A glutamine on a helix, surrounded by the loops of a nanobody, is the most distinctive residue of this site on the stress-response A/B barrel domain-containing protein from Bacillales. Structures and outcomes alike are computed rather than measured, so every effect on binding is a computational prediction, untested by experiment.

Target sequence: MYEHIVLFKFKGNVTTEQKEEIIQTVKTFKDCIPGIIELSAGINVTEEIENMNGYSFGIRVTFQDEQASKDYFHHPLHQQFLQSVGGWIESVIVVDYPII

Starting nanobody sequence: EVQLVESGGGVVQPGGSLRLSCAASGFTIDPAVMYWYRQAAGIERELIASINILEVTRYVDSVKGRFTISRDNSENTMYLQMNSLRAEDTGLYYCAALAARRLSPNTRILRKYWGQGTLVTVSS

Backbone model:
């Protein structure tokens, strides 16, 4: 299995409603994109405000293997997602690792 | 080093056409999305068009049908064909790219990179 963790820092004018729309879009990926075992997305609600560094939103995808993760990046639904939210992004941190 | 360089700006009469280019260099992976933004005097930058690596395009309503975005991944160049130009299209046009930069073996950061802008003036 292969873990894909993504943290988003958005520009200051991105609303809670916009983040909730992202969650609904990303939830559809599990049934539409091959090789996803589990997926979650959510608004960062940590009380450890000093540790969040402005990263207010997260997506986690567990893939069957590394190849599924590469296929996900190029999948039309994922590419359309990046295109739609790209105007809101200040930065995104991506962490990938095999689950052994 | 990642660089985006716009060209093709200039002065044109209303109803005229211009073609902007954005040359991209220093990317090790093709940018996921490329953008054109426009900034009129005293206004915030406005996203006007985008194109992803599958060449899917999006436009704001004010330019739809008049402007066409395209990209040539083999040349690392993005274009904006602007037709039927109006006085309200006057402004500084920026290209931008959403692309990954590797921080460590398992960690990447996605950032938006910006060009310097090219000026378009529509006046009689």
């Amino acid at each position: 299995m292969y873990e894909h963790i993504v943290l988003f820092k958005f520009k200051g004018n991105v609303t809670t409603e916009q983040k909730e729309e992202i969650i609904q879009t990303v939830k559809t990926f599990k049934d539409c994109i091959p090789g996803i075992i589990e997926l979650s997305a959510g608004i960062n609600v940590t009380e450890e405000i000093e540790n969040m560094n402005g990263y207010s939103f997260g997506i986690r995808v567990t893939f069957q293997d590394e190849q599924a993760s590469k296929d996900y990046f190029h999948h039309p639904l994922h590419q359309q997602f990046l295109q739609s939210v790209g105007g809101w992004i200040e930065s995104v941190i991506v962490v990938d690792y095999p689950i052994i | 080093e990642v660089q985006l360089v716009e060209s093709g700006g200039g002065v044109v009469q209303p109803g005229g056409s211009l073609r902007l280019s954005c040359a991209a260099s220093g990317f090790t992976i093709d940018p996921a999305v490329m953008y054109w933004y426009r900034q009129a005097a005293g206004i915030e930058r406005e996203l006007i068009a985008s194109i992803n690596i599958l060449e899917v395009t999006r436009y704001v309503d004010s330019v739809k049908g008049r402007f066409t975005i395209s990209r040539d991944n083999s040349e690392n160049t993005m274009y904006l064909q602007m037709n039927s130009l109006r006085a309200e299209d006057t402004g500084l046009y920026y290209c931008a790219a959403l692309a990954a930069r590797r921080l460590s073996p398992n960690t990447r950061i996605l950032r938006k990179y910006w060009g310097q802008g090219t000026l378009v003036t529509v006046s009689s």

Numbering is sequential along each chain and follows no antibody scheme. The glutamine is target Gln83, which in the starting design forms hydrogen bonds with Ser50, Asn52 and the backbone of Val56, all in the binder's CDR2. Nearby, CDR3 runs along a target strand, pairing the backbones of binder Asn106, Arg108 and Leu110 with those of target Asp96, Val94 and Val92. Each design is made from, and compared with, the best so far, called the incumbent.

The first design carries L110I and scores above the start. Binder Ile110 keeps the backbone pairing with target Val92, and whereas leucine rests against that valine alone, isoleucine also reaches Val94. Its β-branched, nonpolar side chain plausibly suits both the strand and this hydrophobic patch. Elsewhere, binder Arg58 gains a hydrogen bond to target Ser84, binder Asn106 gains one to the backbone of target Asp96, and binder Arg111 settles against target Ser91. This design becomes the incumbent.

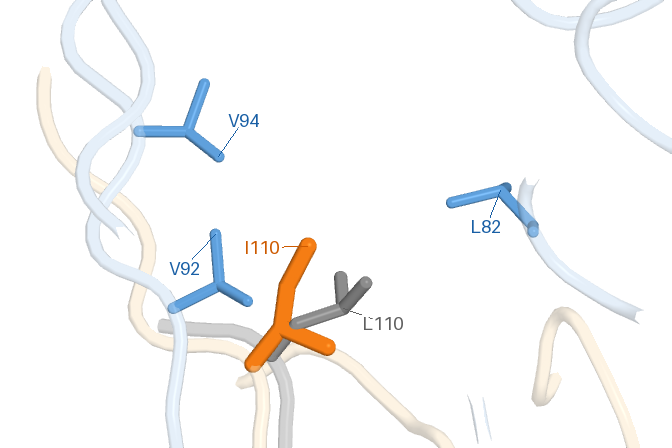
The L110I edit beside target Leu82, Val92 and Val94, with the old side chain in gray, the new one in orange and target residues in blue. Dashes in these pictures mark polar contacts in a single prediction; the description keeps to bonds found in a majority of the models.

With R108G, predicted binding is far weaker. In the incumbent, binder Arg108 lies against target Val94 and forms a salt bridge with Asp96; with glycine, the nanobody cannot be placed reliably. Glycine has no side chain for either role and may also loosen the paired strand.

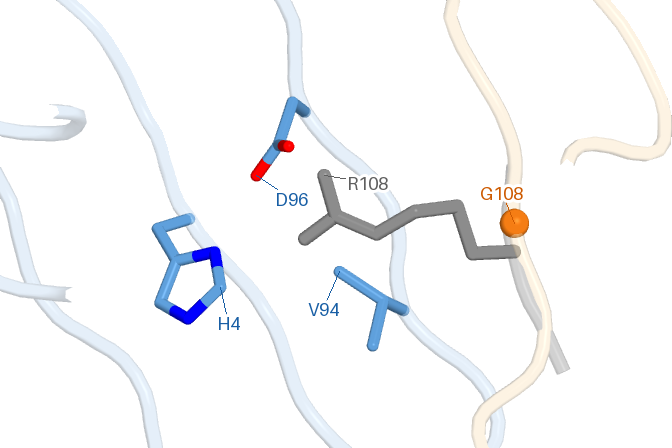
The R108G edit, with target His4, Val94 and Asp96.

T107N makes the design much less likely to bind, by the model. Binder Thr107 contacts target Val95, but the variant yields no trustworthy complex for comparison. Threonine favors extended backbones and offers a methyl group to the valine, so the more polar asparagine may cost both shape and packing.

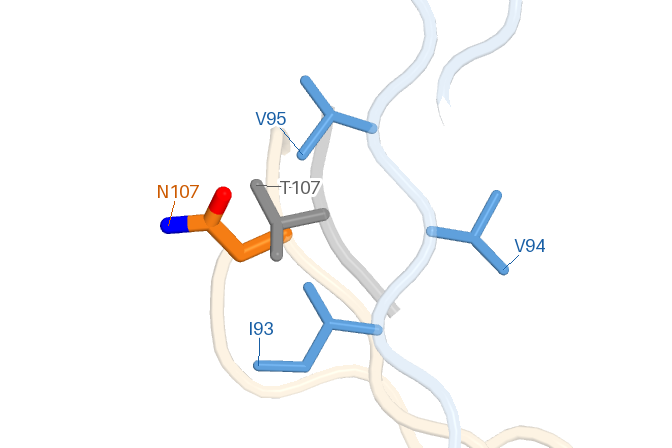
The T107N variant laid onto the earlier design's pose, with target Ile93, Val94 and Val95.

When R108D and K112S are made together, the modelled interface deteriorates sharply. Binder Asp108 retains the backbone pairing with target Val94 but loses the side-chain packing and the salt bridge, and brings a negative charge near target Asp96. Binder Ser112 replaces a lysine close to the like-charged target Lys11 and hydrogen-bonds to the backbone of target Ile89. That exchange looks favorable, which makes the charge reversal the likelier cause, although the edits are not separated.

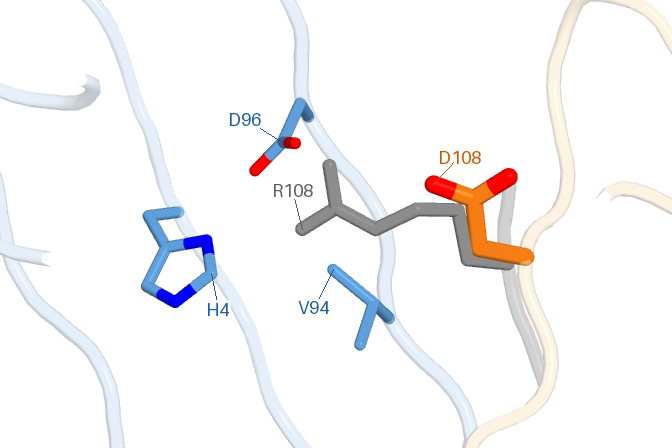
The R108D edit, with target His4, Val94 and Asp96.

The R111G design scores below the incumbent. Binder Arg111 leans on target Ser91, whereas glycine only grazes that residue and Glu90. The hydrogen bonds that binder Arg58 and Asn106 gained with L110I also disappear. Reduced packing and a more flexible CDR3 could both contribute.

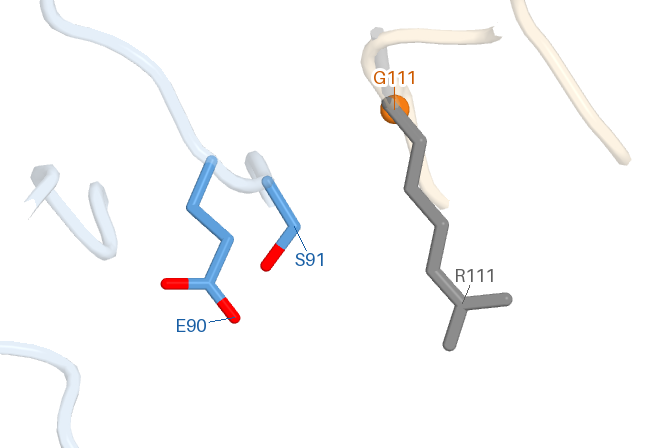
The R111G edit next to target Glu90 and Ser91.

I110H makes the modelled interaction much weaker. Binder His110 still pairs with the backbone of target Val92, but its side chain engages neither Val92 nor Val94, and the other contacts that arrived with isoleucine are lost. A flat, polar ring appears poorly matched to these valines.

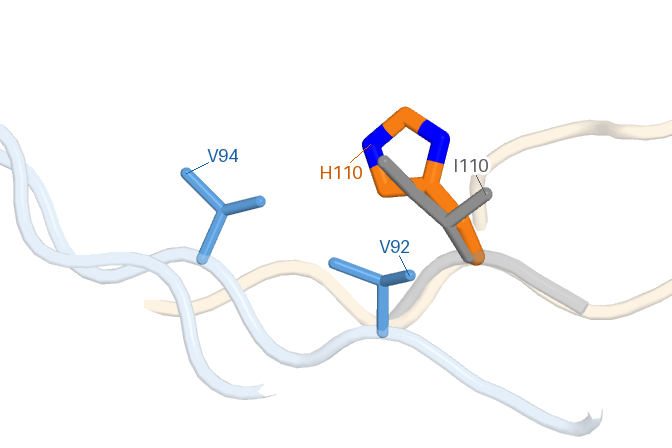
The I110H edit, with target Val92 and Val94.

A design combining T57S and R108I scores far below the incumbent. Its position on the target is too uncertain to interpret, so only the old contacts offer guidance. Binder Thr57 merely brushes target Gln83, while binder Arg108 makes a salt bridge to target Asp96 that isoleucine cannot form. Together with the earlier replacements of Arg108, this points to the missing arginine, without excluding an effect of T57S.

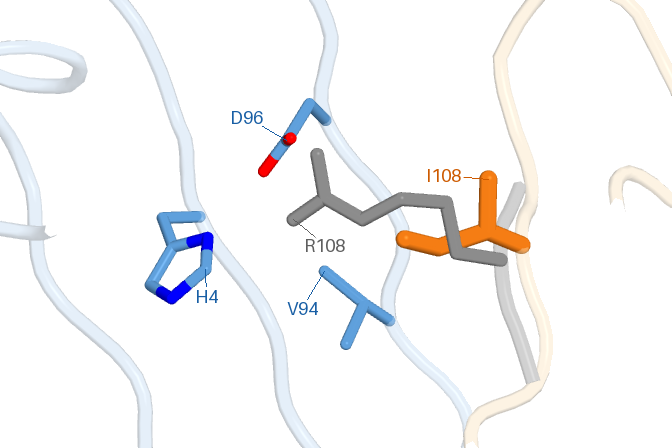
The R108I edit, with target His4, Val94 and Asp96.

With R58K and K112L, the modelled interface improves. Binder Lys58 stays against target Gln83, though it lacks arginine's hydrogen bond to Ser84. Binder Leu112 makes only glancing contact with target Lys11, Gly86, Gly87 and Ile89, but removes the positive charge beside Lys11. Meanwhile, binder Tyr35 gains hydrogen bonds to the backbone of target Leu82 and Gln83, and binder Leu98 meets target Gly86. Relief of repulsion is a reasonable explanation, yet neither edit can be credited alone. Both join L110I in the new incumbent.

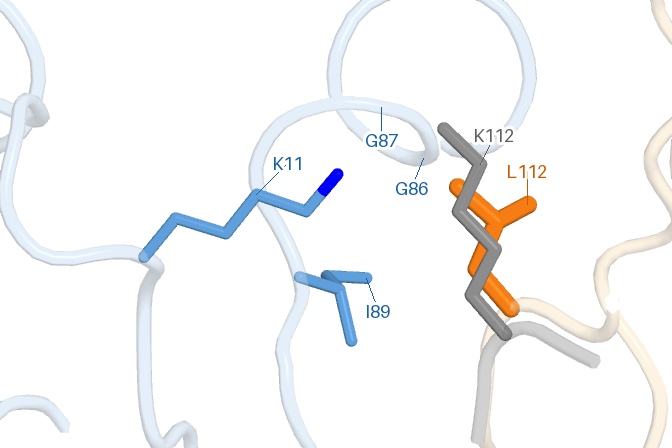
The K112L edit near target Lys11, Gly86, Gly87 and Ile89.

After N52R, the nanobody is far less likely to bind, by the model. Binder Asn52 sits against target Gln83 and hydrogen-bonds to it, whereas the arginine variant finds no dependable binding arrangement. The long, charged side chain is probably hard to accommodate so close to the helix.

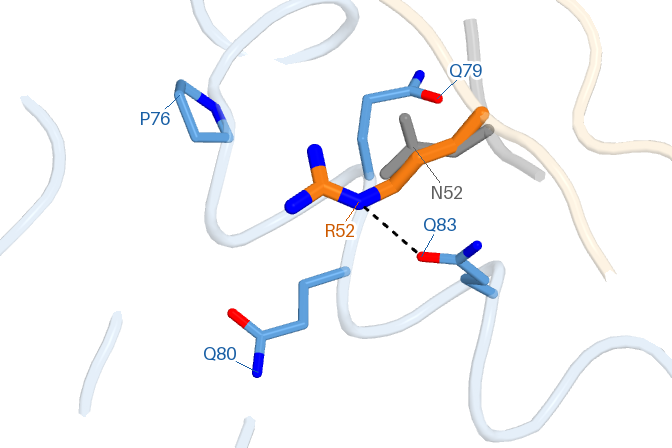
The N52R edit, with target Pro76, Gln79, Gln80 and Gln83.

I110T leaves predicted binding much weaker. The backbone pairing with target Val92 survives, but packing against Val92 and Val94 goes, as does the hydrogen bond from binder Tyr35 to the backbone of target Gln83. Threonine is β-branched like isoleucine but smaller and polar, so branching alone seems insufficient.

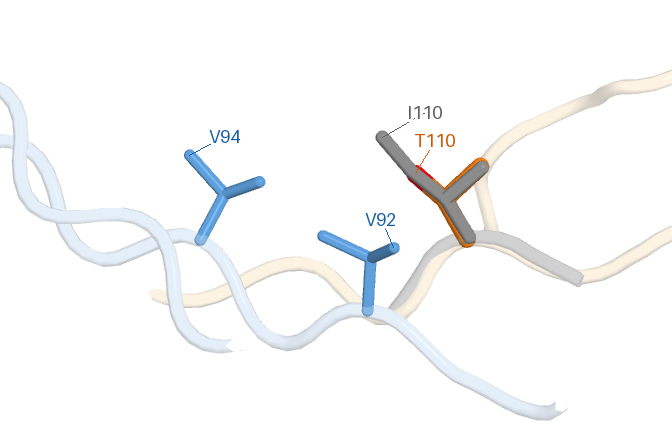
The I110T edit, with target Val92 and Val94.

S50Y causes the modelled interface to deteriorate greatly. Binder Tyr50 lies against target Gln83 and still hydrogen-bonds to it, but the backbone hydrogen bond seen with serine is gone. Binder Val33 loses target Leu82, and binder Tyr35 loses both its contact with target Gly86 and its bond to the Gln83 backbone. New contacts, of binder Leu54 with target His74 and binder Ile109 with target Ser91, do not compensate. The bulky ring seems to disturb how the helix sits on the nanobody.

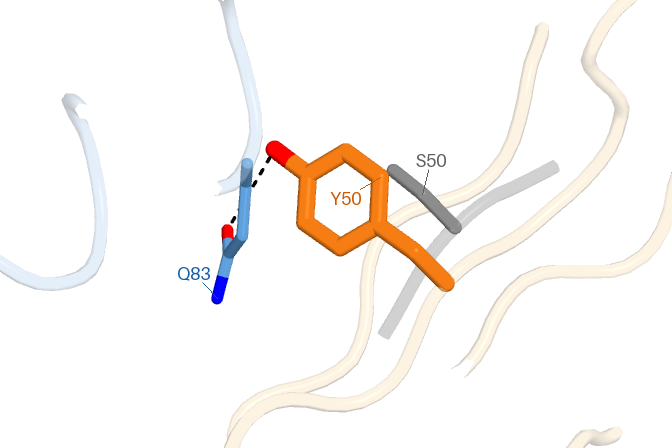
The S50Y edit beside target Gln83.

With P31K, in CDR1, predicted binding is stronger. Binder Pro31 has no consistent contact with the target, and lysine only skims target Phe73, so the contacts do not explain the gain. A change in loop flexibility or charge is possible but conjectural. The edit is carried forward in the incumbent.

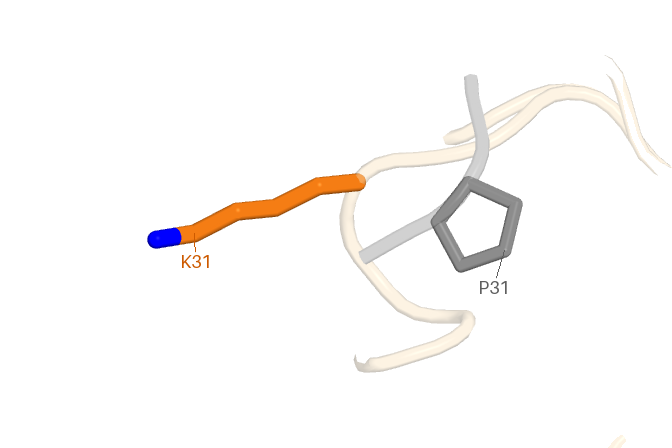
The P31K edit, with no target residue close enough to be drawn.

Pairing N52D with L54P gives a design that scores far below the incumbent. Before the edits, binder Asn52 contacts target Gln79 and hydrogen-bonds to Gln83, while binder Leu54 covers target Pro76 and Gln79; afterwards, no reliable complex emerges. Aspartate lacks the amide's hydrogen-bond donor, and proline restricts the backbone and has less reach than leucine. Either could disrupt CDR2.

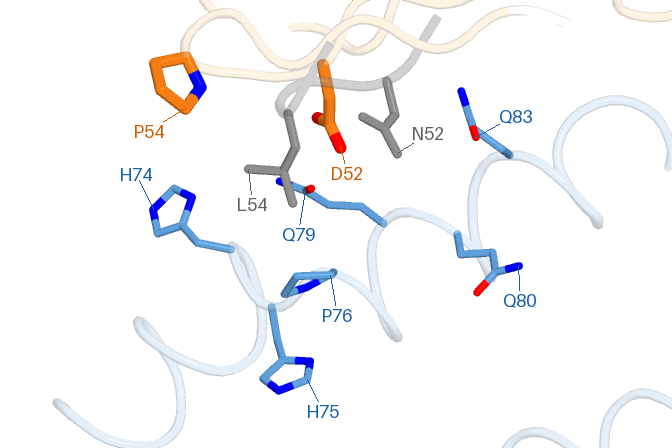
The N52D and L54P edits, with target His74, His75, Pro76, Gln79, Gln80 and Gln83.

When N52I accompanies I110V, the modelled interaction gets far weaker. Binder Ile52 touches target Gln79, Gln80 and Gln83, but the hydrogen bond to Gln83 is lost. Binder Val110 keeps its backbone pairing yet no longer packs against target Val92 or Val94, apparently being too short. Binder Lys31 gains contact with target His74, while binder Ile53 and Leu54 part from target Phe73 and Gln79 respectively, and binder Tyr35 loses its bond to the target's Gln83 backbone. Both the helix and strand contacts suffer, so the loss cannot be assigned to one edit.

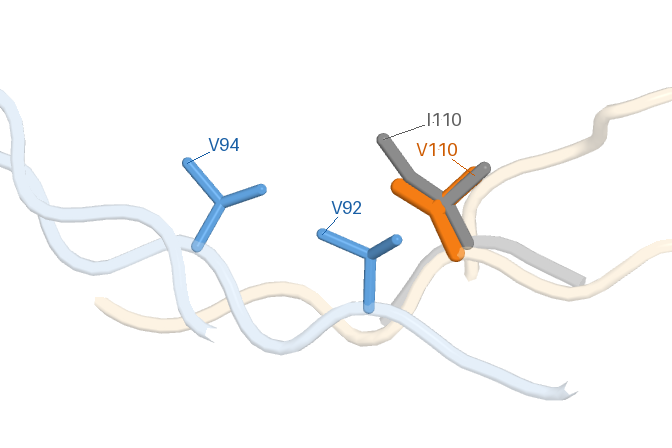
The I110V edit, with target Val92 and Val94.

K31P and R111T together make the design less likely to bind, by the model. Restoring proline removes the faint contact with target Phe73, while binder Thr111 rests on target Ser91 as arginine does. Binder Ile109 gains contact with target Ile93, but binder Tyr35 loses its hydrogen bonds to the helix backbone and binder Ser50 its packing against target Gln83. Undoing a favorable edit may be enough to explain the result, leaving the effect of threonine uncertain.

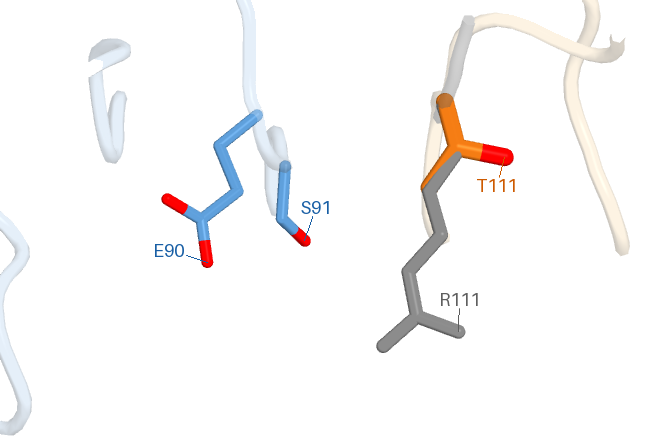
The R111T edit next to target Glu90 and Ser91.

For S50L, predicted binding is far weaker. Binder Leu50 still touches target Gln83 but makes none of serine's hydrogen bonds to it. Binder Val56 also loses its backbone bond to that glutamine, and binder Val33 and Tyr35 lose their contacts with target Leu82. As with tyrosine, a larger side chain appears to upset a closely fitted polar network.

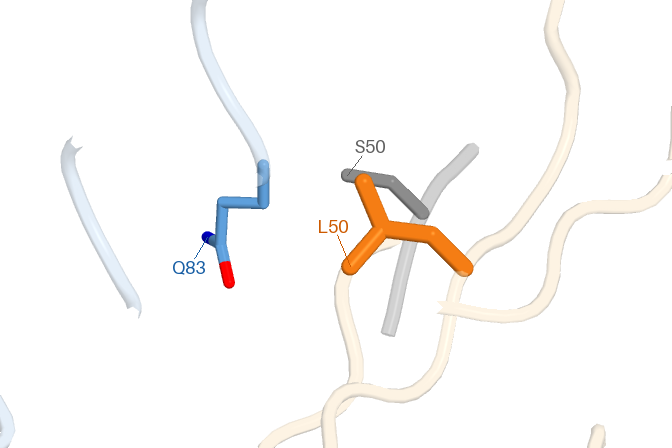
The S50L edit beside target Gln83.

The best design overall carries P31K, R58K, L110I and K112L. It scores far above the start, and its interface is predicted with confidence.

Final sequence: EVQLVESGGGVVQPGGSLRLSCAASGFTIDKAVMYWYRQAAGIERELIASINILEVTKYVDSVKGRFTISRDNSENTMYLQMNSLRAEDTGLYYCAALAARRLSPNTRIIRLYWGQGTLVTVSS

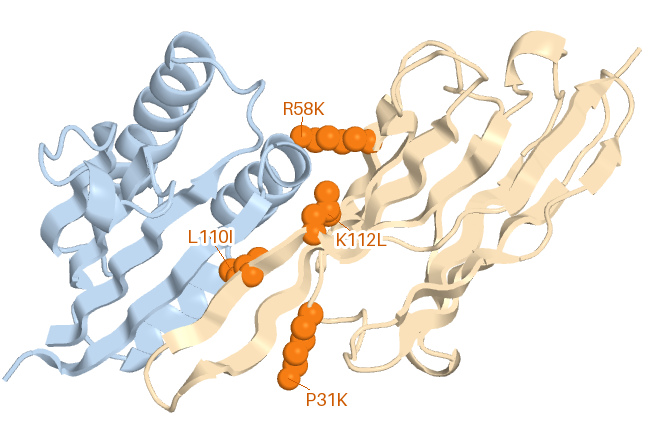
The whole final complex, with the target in pale blue, the binder in pale orange and the side chains that differ from the start as orange spheres.

The predictions favor a binder that holds both the helix around target Gln83 and the strand from Val92 to Asp96. At the helix, they favor small, neutral hydrogen-bonding side chains, serine at binder position 50 and asparagine at 52, supported by the hydrogen bonds of Tyr35 and the nonpolar packing of Val33, Ile53, Leu54 and Leu98. Along the strand, backbone pairing needs suitable side chains as well: threonine at binder position 107, arginine at 108 for target Asp96, isoleucine at 110 for target Val92 and Val94, and arginine in preference to glycine at 111. Lysine is preferred to proline at binder position 31, and an uncharged leucine at 112, near target Lys11, is favored in combination with lysine at 58. The modelled results argue against bulk at binder positions 50 and 52, loss of the positive charge at 108, shorter or polar side chains at 110, and glycine at 108 or 111.